A phenylalanine at the very end of the target chain marks one edge of this binding site, which extends across a helix bearing a leucine and several arginines. The target is the UPF0102 protein CSB47_08695 from Pseudomonadota, and the binder is a 119-residue nanobody.

Target sequence: MTKPHYTRKHRQSVTQRQIRGDSEEQRACEYLQSQGLELIAQNFSCRMGEIDLIMHDPEKNNLVFVEVRYRVNSTFGGAAASITRSKQRRIIRTALHYQQKYAPKSYMRFDVVAIEGDNQLQWFPAAFYGF

Starting nanobody: QVQLVESGGGLVQAGGSLRLSCTASGRLSDNALSAWFRQAPGKEREFLATVFLDDGEAYYMDSVKGRFTISRDKGKNTVYLQMDSLKPEDTAVYYCTALDLDRPGAPYWGQGTQVTVSS

Predicted structure:
Amino acid sequence: MTKPHYTRKHRQSVTQRQIRGDSEEQRACEYLQSQGLELIAQNFSCRMGEIDLIMHDPEKNNLVFVEVRYRVNSTFGGAAASITRSKQRRIIRTALHYQQKYAPKSYMRFDVVAIEGDNQLQWFPAAFYGF
Amino acid sequence: QVQLVESGGGLVQAGGSLRLSCTASGRLSDNALSAWFRQAPGKEREFLATVFLDDGEAYYMDSVKGRFTISRDKGKNTVYLQMDSLKPEDTAVYYCTALDLDRPGAPYWGQGTQVTVSS
Repeated sequence: MTKPHYTRKHRQSVTQRQIRGDSEEQRACEYLQSQGLELIAQNFSCRMGEIDLIMHDPEKNNLVFVEVRYRVNSTFGGAAASITRSKQRRIIRTALHYQQKYAPKSYMRFDVVAIEGDNQLQWFPAAFYGF
Repeated sequence: QVQLVESGGGLVQAGGSLRLSCTASGRLSDNALSAWFRQAPGKEREFLATVFLDDGEAYYMDSVKGRFTISRDKGKNTVYLQMDSLKPEDTAVYYCTALDLDRPGAPYWGQGTQVTVSS
């Protein structure tokens, strides 16, 4: 039960849903790289919470914290409406901790990538936080 | 709704100190955070610091860390920005903002208070 097949970022005993989620995160990462963002980290975790992707926008020197949503309910009100307030708070606090510790001169942006089915990937830059 | 009113701005000599206050006229939930921004003429608005209203944990941009302190007083429904060792480069309009995660909608913003630091 100790054989890693996707690196040691997750427990060895993964579900089929988790394997699919990791694949969709990689798909989101590749899409964002094609748009000019640079990957800094995947699945960053600390005591406060987790962030799916941390990217860098070299044009504006911004940190971009990305939440990847699989099978998003297409509700009016944009991608931020699909993330609970408790989840947004946890993401924001984790990102502030990361920024203060590792990149204290960088501004932050919070993006959402929504993936529904095999053919629909939507990118929502600056989807929440609002500051 | 919630209205934010900043106060405490003014003219100060370099090296001096000011304390800005931001008082909310309505209720913000414990699941809210407040922040200070500033904007100098002809420049983009700059994020400075934020504080979580439930536990008072604060975060700072490098440009102000060590000189500015953000805090809150829950009993007075007020957020503060203590600004020390002020420099002429700190001259700007300072804005208070609040984001209440228990309410839908955009952050609340104050009207701003002018801070002018003379050399």

Numbering runs sequentially along each chain and follows no antibody scheme. Every structure and every effect on binding described here comes from computation, not experiment.

In the starting model, the nanobody's CDR2 lies against the helix at target Arg89, Arg93 and Leu96, while CDR1, CDR3 and framework residues gather around the target's terminal Phe131. Each mutant carries one swap in the nanobody and is compared with the reference, the best design so far.

## Mutant 1: p.Asn31Tyr

The CDR1 swap p.Asn31Tyr is predicted to be beneficial. Asn31 only grazes target Arg85 and Arg89, whereas tyrosine rests against Arg89, and nanobody Met61 picks up a contact with target Lys105. An aromatic ring plausibly gives the long arginine side chain more surface to lie on than a short amide does. Tyr31 is carried forward.

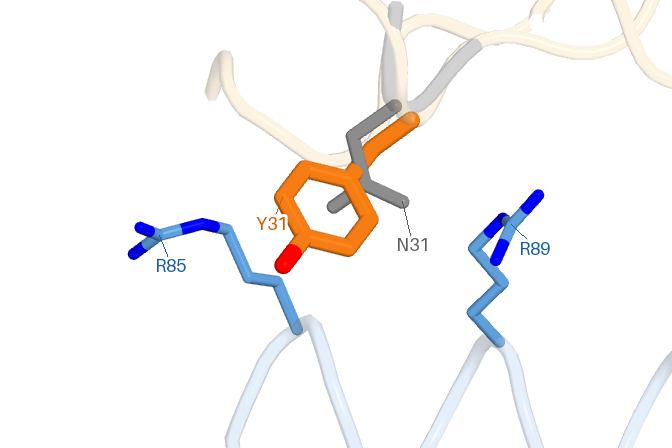
The p.Asn31Tyr swap is shown with the old side chain in gray, the new one in orange, and target Arg85 and Arg89 in blue. Here and below, any dashes link polar atoms that lie close in one sampled model; the text counts only contacts that most of the models share.

## Mutant 2: p.Tyr59Ser

In CDR2, p.Tyr59Ser ranks lower than the reference and is dropped. Tyr59 lies across target Leu96, His97 and Gln100 and hydrogen-bonds to His97. Serine keeps a hydroxyl but makes no stable contact, probably because it is too short to reach the helix.

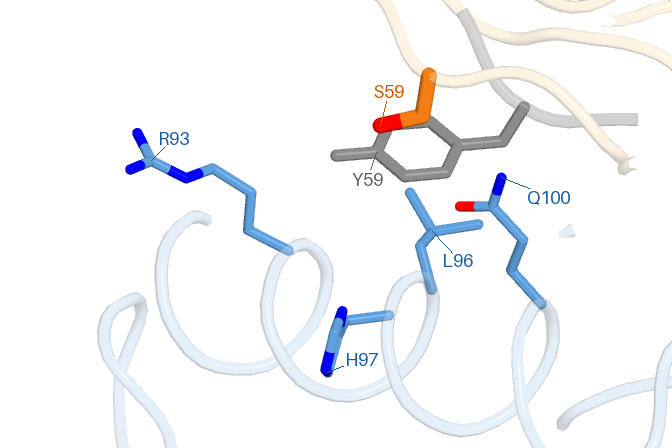
The p.Tyr59Ser swap appears with target Arg93, Leu96, His97 and Gln100.

## Mutant 3: p.Asp54Glu

Lengthening a CDR2 acid with p.Asp54Glu is predicted to be neutral. Both side chains form salt bridges with target Arg89 and Arg93, which suggests that these flexible partners accommodate either length. The reference keeps Asp54.

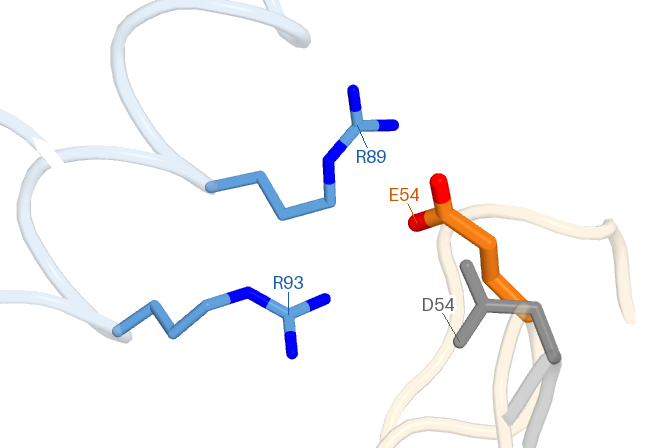
Target Arg89 and Arg93 are drawn beside p.Asp54Glu.

## Mutant 4: p.Phe52Val

The CDR2 mutant p.Phe52Val is expected to be a much weaker binder and is discarded. Phe52 spans target Arg89, Arg93 and Leu96, but valine reaches only Arg89. Other contacts go too, including the salt bridge from nanobody Asp54 to Arg89 and the packing of nanobody Tyr59 against target His97. The ring may therefore both cover the helix and help seat its neighbors.

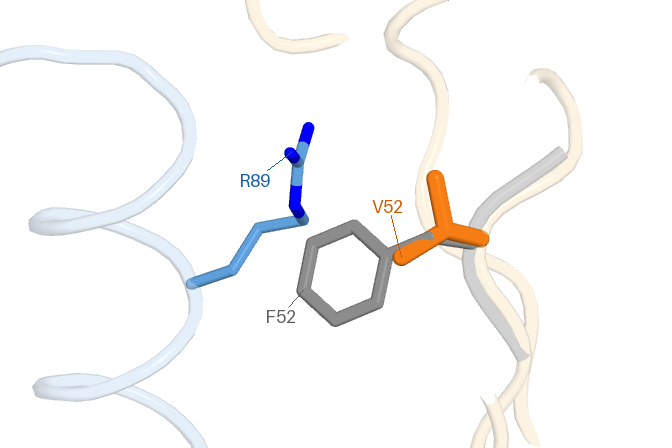
The p.Phe52Val swap is shown near target Arg89, with the old binder laid onto the new pose.

## Mutant 5: p.Phe52Lys

At the same position, p.Phe52Lys ranks far lower, so Phe52 stays. The mutant cannot be placed reliably on the target, leaving no new contacts to compare. A likely cause is that lysine removes the ring while bringing positive charge toward target Arg89 and Arg93.

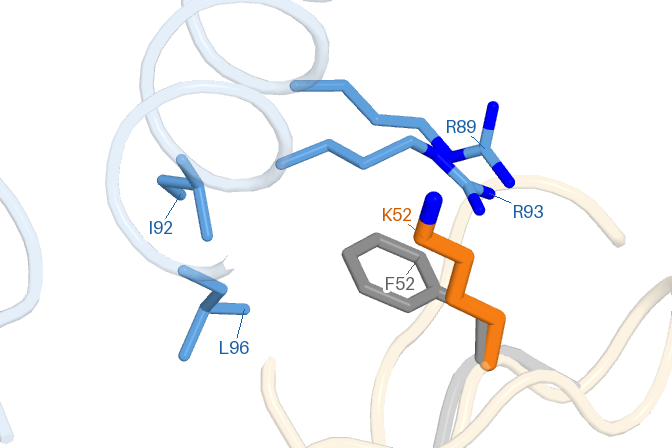
The p.Phe52Lys mutant is laid onto the earlier design's pose beside target Arg89, Ile92, Arg93 and Leu96.

## Mutant 6: p.Phe52Trp

With p.Phe52Trp, the nanobody outperforms the reference in silico. Tryptophan retains phenylalanine's contacts with target Arg89, Arg93 and Leu96 and adds Ile92. The larger ring appears to cover more of the nonpolar patch formed by the isoleucine, the leucine and the arginine stems. The reference now carries Tyr31 and Trp52.

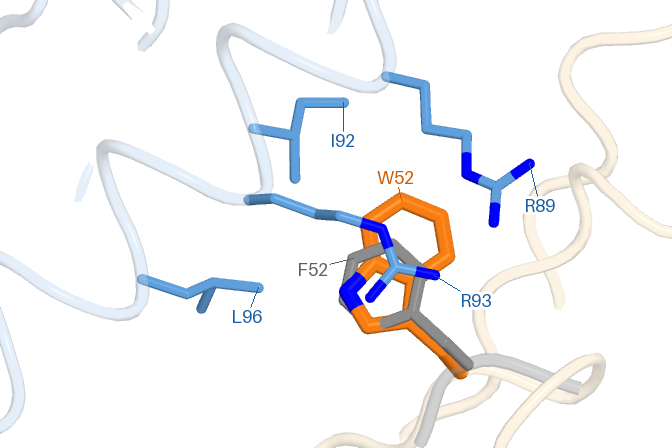
Target Arg89, Ile92, Arg93 and Leu96 are drawn around p.Phe52Trp.

## Mutant 7: p.Arg103Pro

In CDR3, p.Arg103Pro ranks about level with the reference and is not adopted. Arg103 only brushes target Arg85, while proline has no lasting contact, and the nanobody shifts on the target. That faint touch between like charges seems dispensable.

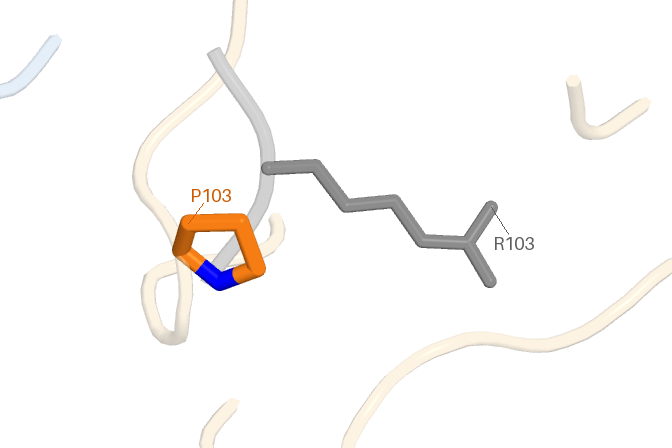
The p.Arg103Pro swap is shown with the old binder laid onto the new pose and no target residue near enough to draw.

## Mutant 8: p.Arg103Leu

The swap p.Arg103Leu is predicted to be deleterious, and Arg103 remains. Like proline, leucine gives up the marginal contact with target Arg85, and the pose moves. Nanobody Tyr31 leaves target Arg89, and framework Phe47 trades target Tyr107 and Phe131 for Leu96. Since proline is tolerated, this wider rearrangement is a likelier cause than the lost arginine.

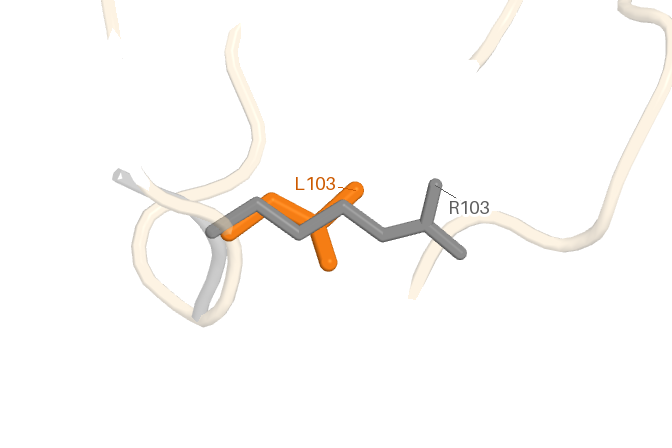
The old binder is overlaid on the new pose for p.Arg103Leu, with no target residue in drawing range.

## Mutant 9: p.Thr97Pro

At the base of CDR3, p.Thr97Pro underperforms badly in silico and is set aside. Thr97 makes only glancing contact with target Tyr129, and proline holds none. The pose changes, separating nanobody Tyr31 from target Arg89 and nanobody Phe47 from target Tyr107 and Phe131. Proline restricts the backbone and lacks an amide hydrogen, so it may distort the strand that leads into the loop.

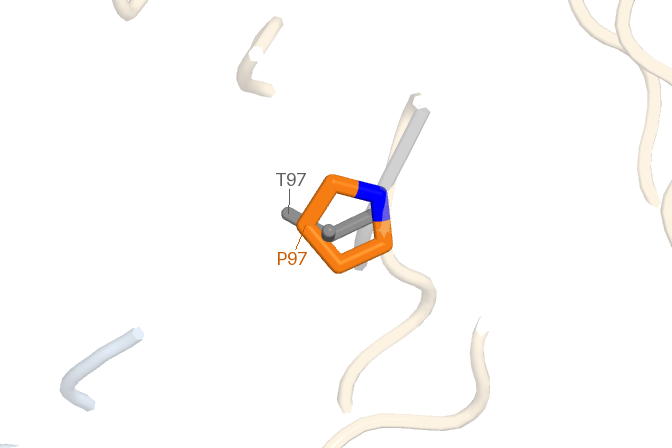
The p.Thr97Pro swap appears with the old binder laid onto the new pose and no target residue close enough to show.

## Mutant 10: p.Leu99Ile

The CDR3 swap p.Leu99Ile leaves the ranking essentially unchanged. Leucine sits against target Tyr129, whereas isoleucine meets target Met108 in a shifted pose. Nanobody Asp55 gains a salt bridge to target Arg89, while packing is lost at target Lys105, Tyr129 and Phe131. These changes may roughly cancel, and the reference keeps Leu99.

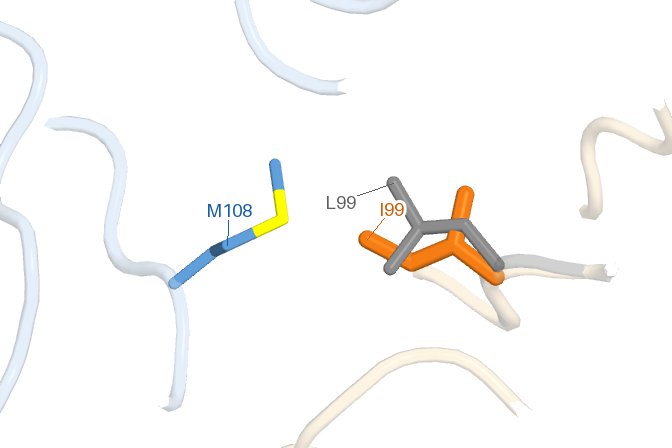
Target Met108 is drawn beside p.Leu99Ile, with the old binder laid onto the new pose.

## Mutant 11: p.Trp52Leu

Back in CDR2, p.Trp52Leu is predicted to be strongly deleterious. Tryptophan covers target Arg89, Ile92, Arg93 and Leu96, but the leucine mutant has no trustworthy binding arrangement. Together with the valine result, this suggests that hydrophobicity alone is insufficient and that the patch favors a broad, flat ring. Trp52 is retained.

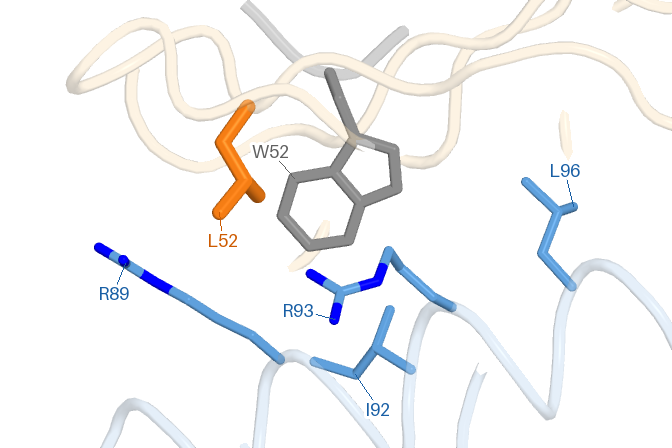
The p.Trp52Leu swap appears with target Arg89, Ile92, Arg93 and Leu96.

## Mutant 12: p.Pro107Gly

The CDR3 mutant p.Pro107Gly is expected to be a weaker binder and is not kept. Proline's ring leans on target Tyr129, and glycine offers nothing to replace that contact. Added loop flexibility may also contribute.

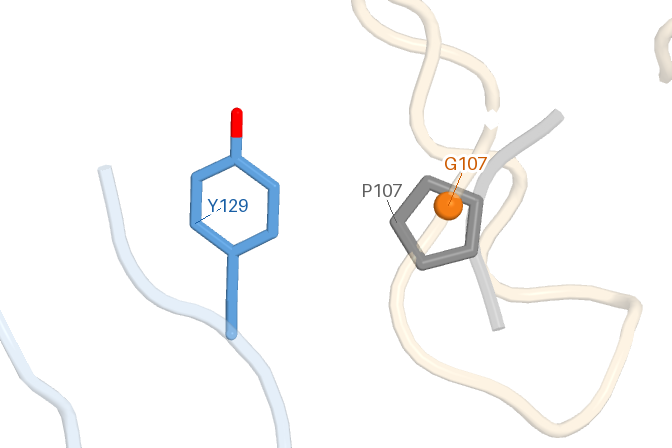
Target Tyr129 is drawn next to p.Pro107Gly.

## Mutant 13: p.Tyr59Leu

In CDR2, p.Tyr59Leu ranks far lower, so Tyr59 stays. Leucine still touches target Leu96 but loses His97 and Gln100, and its side chain cannot hydrogen-bond. Nanobody Tyr31, Phe47 and Trp52 also lose their respective contacts with target Arg89, Tyr107 and Arg93. This spreading disruption may explain why the penalty is so large.

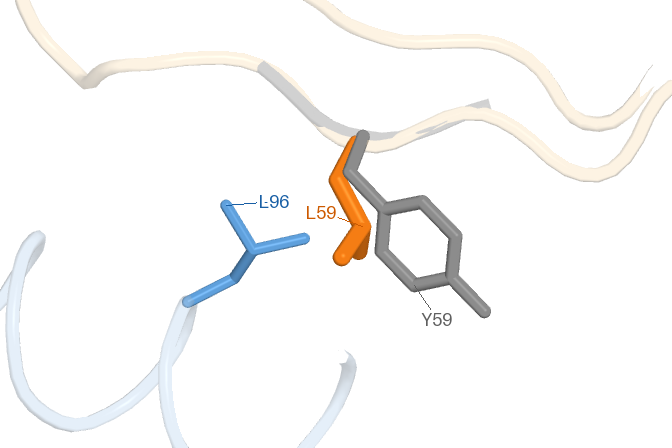
The p.Tyr59Leu swap is shown near target Leu96, with the old binder laid onto the new pose.

## Mutant 14: p.Arg103Tyr

The CDR3 swap p.Arg103Tyr underperforms in silico and is dropped. Tyrosine finds no steady partner in place of arginine's slight touch on target Arg85, and nanobody Asp62 loses its packing against target Lys105. The neutral p.Leu99Ile mutant loses that packing too, so the contacts do not clearly explain this result.

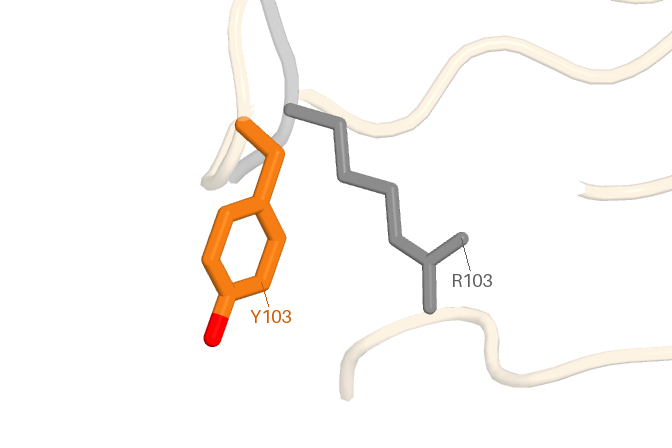
The old binder is overlaid on the new pose for p.Arg103Tyr, with no target residue near enough to draw.

## Mutant 15: p.Tyr59His

The CDR2 swap p.Tyr59His is predicted to be deleterious, leaving the reference unchanged. Histidine keeps the packing against target Leu96 and Gln100 and hydrogen-bonds to Gln99, Gln100 and the Leu96 backbone. However, it loses target His97, as serine and leucine do. The backbone hydrogen bonds from nanobody Tyr60 to target Gln100 and from nanobody Asp62 to target Pro104 also disappear, and the new bonds apparently fail to compensate.

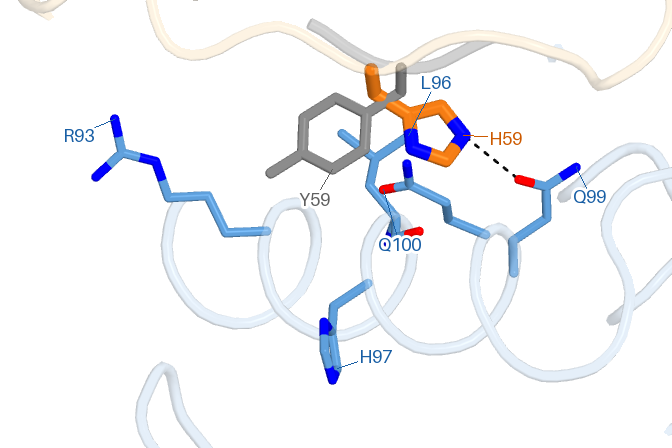
Target Arg93, Leu96, His97, Gln99 and Gln100 are drawn around p.Tyr59His.

## What the predictions favor

The best design overall is mutant 6, which combines p.Asn31Tyr and p.Phe52Trp. It ranks far higher than the starting nanobody, although its interface is predicted with only moderate confidence.

Final nanobody: QVQLVESGGGLVQAGGSLRLSCTASGRLSDYALSAWFRQAPGKEREFLATVWLDDGEAYYMDSVKGRFTISRDKGKNTVYLQMDSLKPEDTAVYYCTALDLDRPGAPYWGQGTQVTVSS

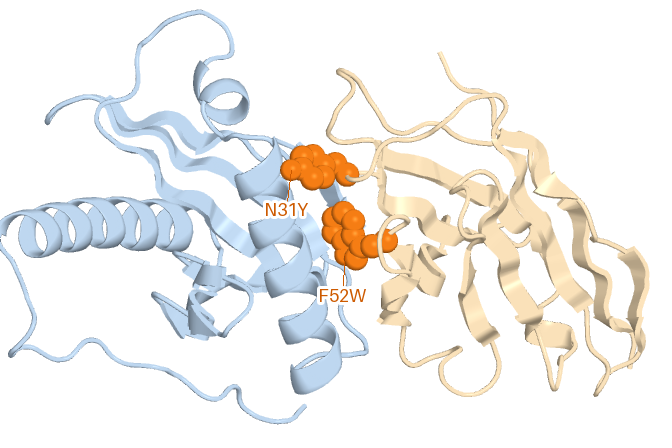
The final complex is shown with the target in pale blue, the nanobody in pale orange, and its Tyr31 and Trp52 side chains as orange spheres.

The predictions favor aromatic side chains along the target helix. Nanobody position 52 needs a broad ring over target Arg89, Ile92, Arg93 and Leu96, with tryptophan ahead of phenylalanine. Position 59 prefers tyrosine, the only residue tried there that engages target His97, and Tyr31 adds packing against target Arg85 and Arg89.

Around these rings, nanobody Asp54, Asp55 and Glu57 pair with target Arg93, and Asp54 also reaches Arg89. Either acid serves at position 54, though removing these charges is untested. Beyond the helix, nanobody Leu33, Phe47, Leu99 and Pro107 give nonpolar cover to the target's Tyr107, Tyr129 and Phe131, with isoleucine tolerated at 99.

The models argue against aliphatic or positively charged residues at nanobody position 52, serine, leucine or histidine at 59, proline at 97 and glycine at 107. Position 103 tolerates proline but fares worse with leucine or tyrosine, so even a residue that scarcely meets the target cannot be assumed free to change.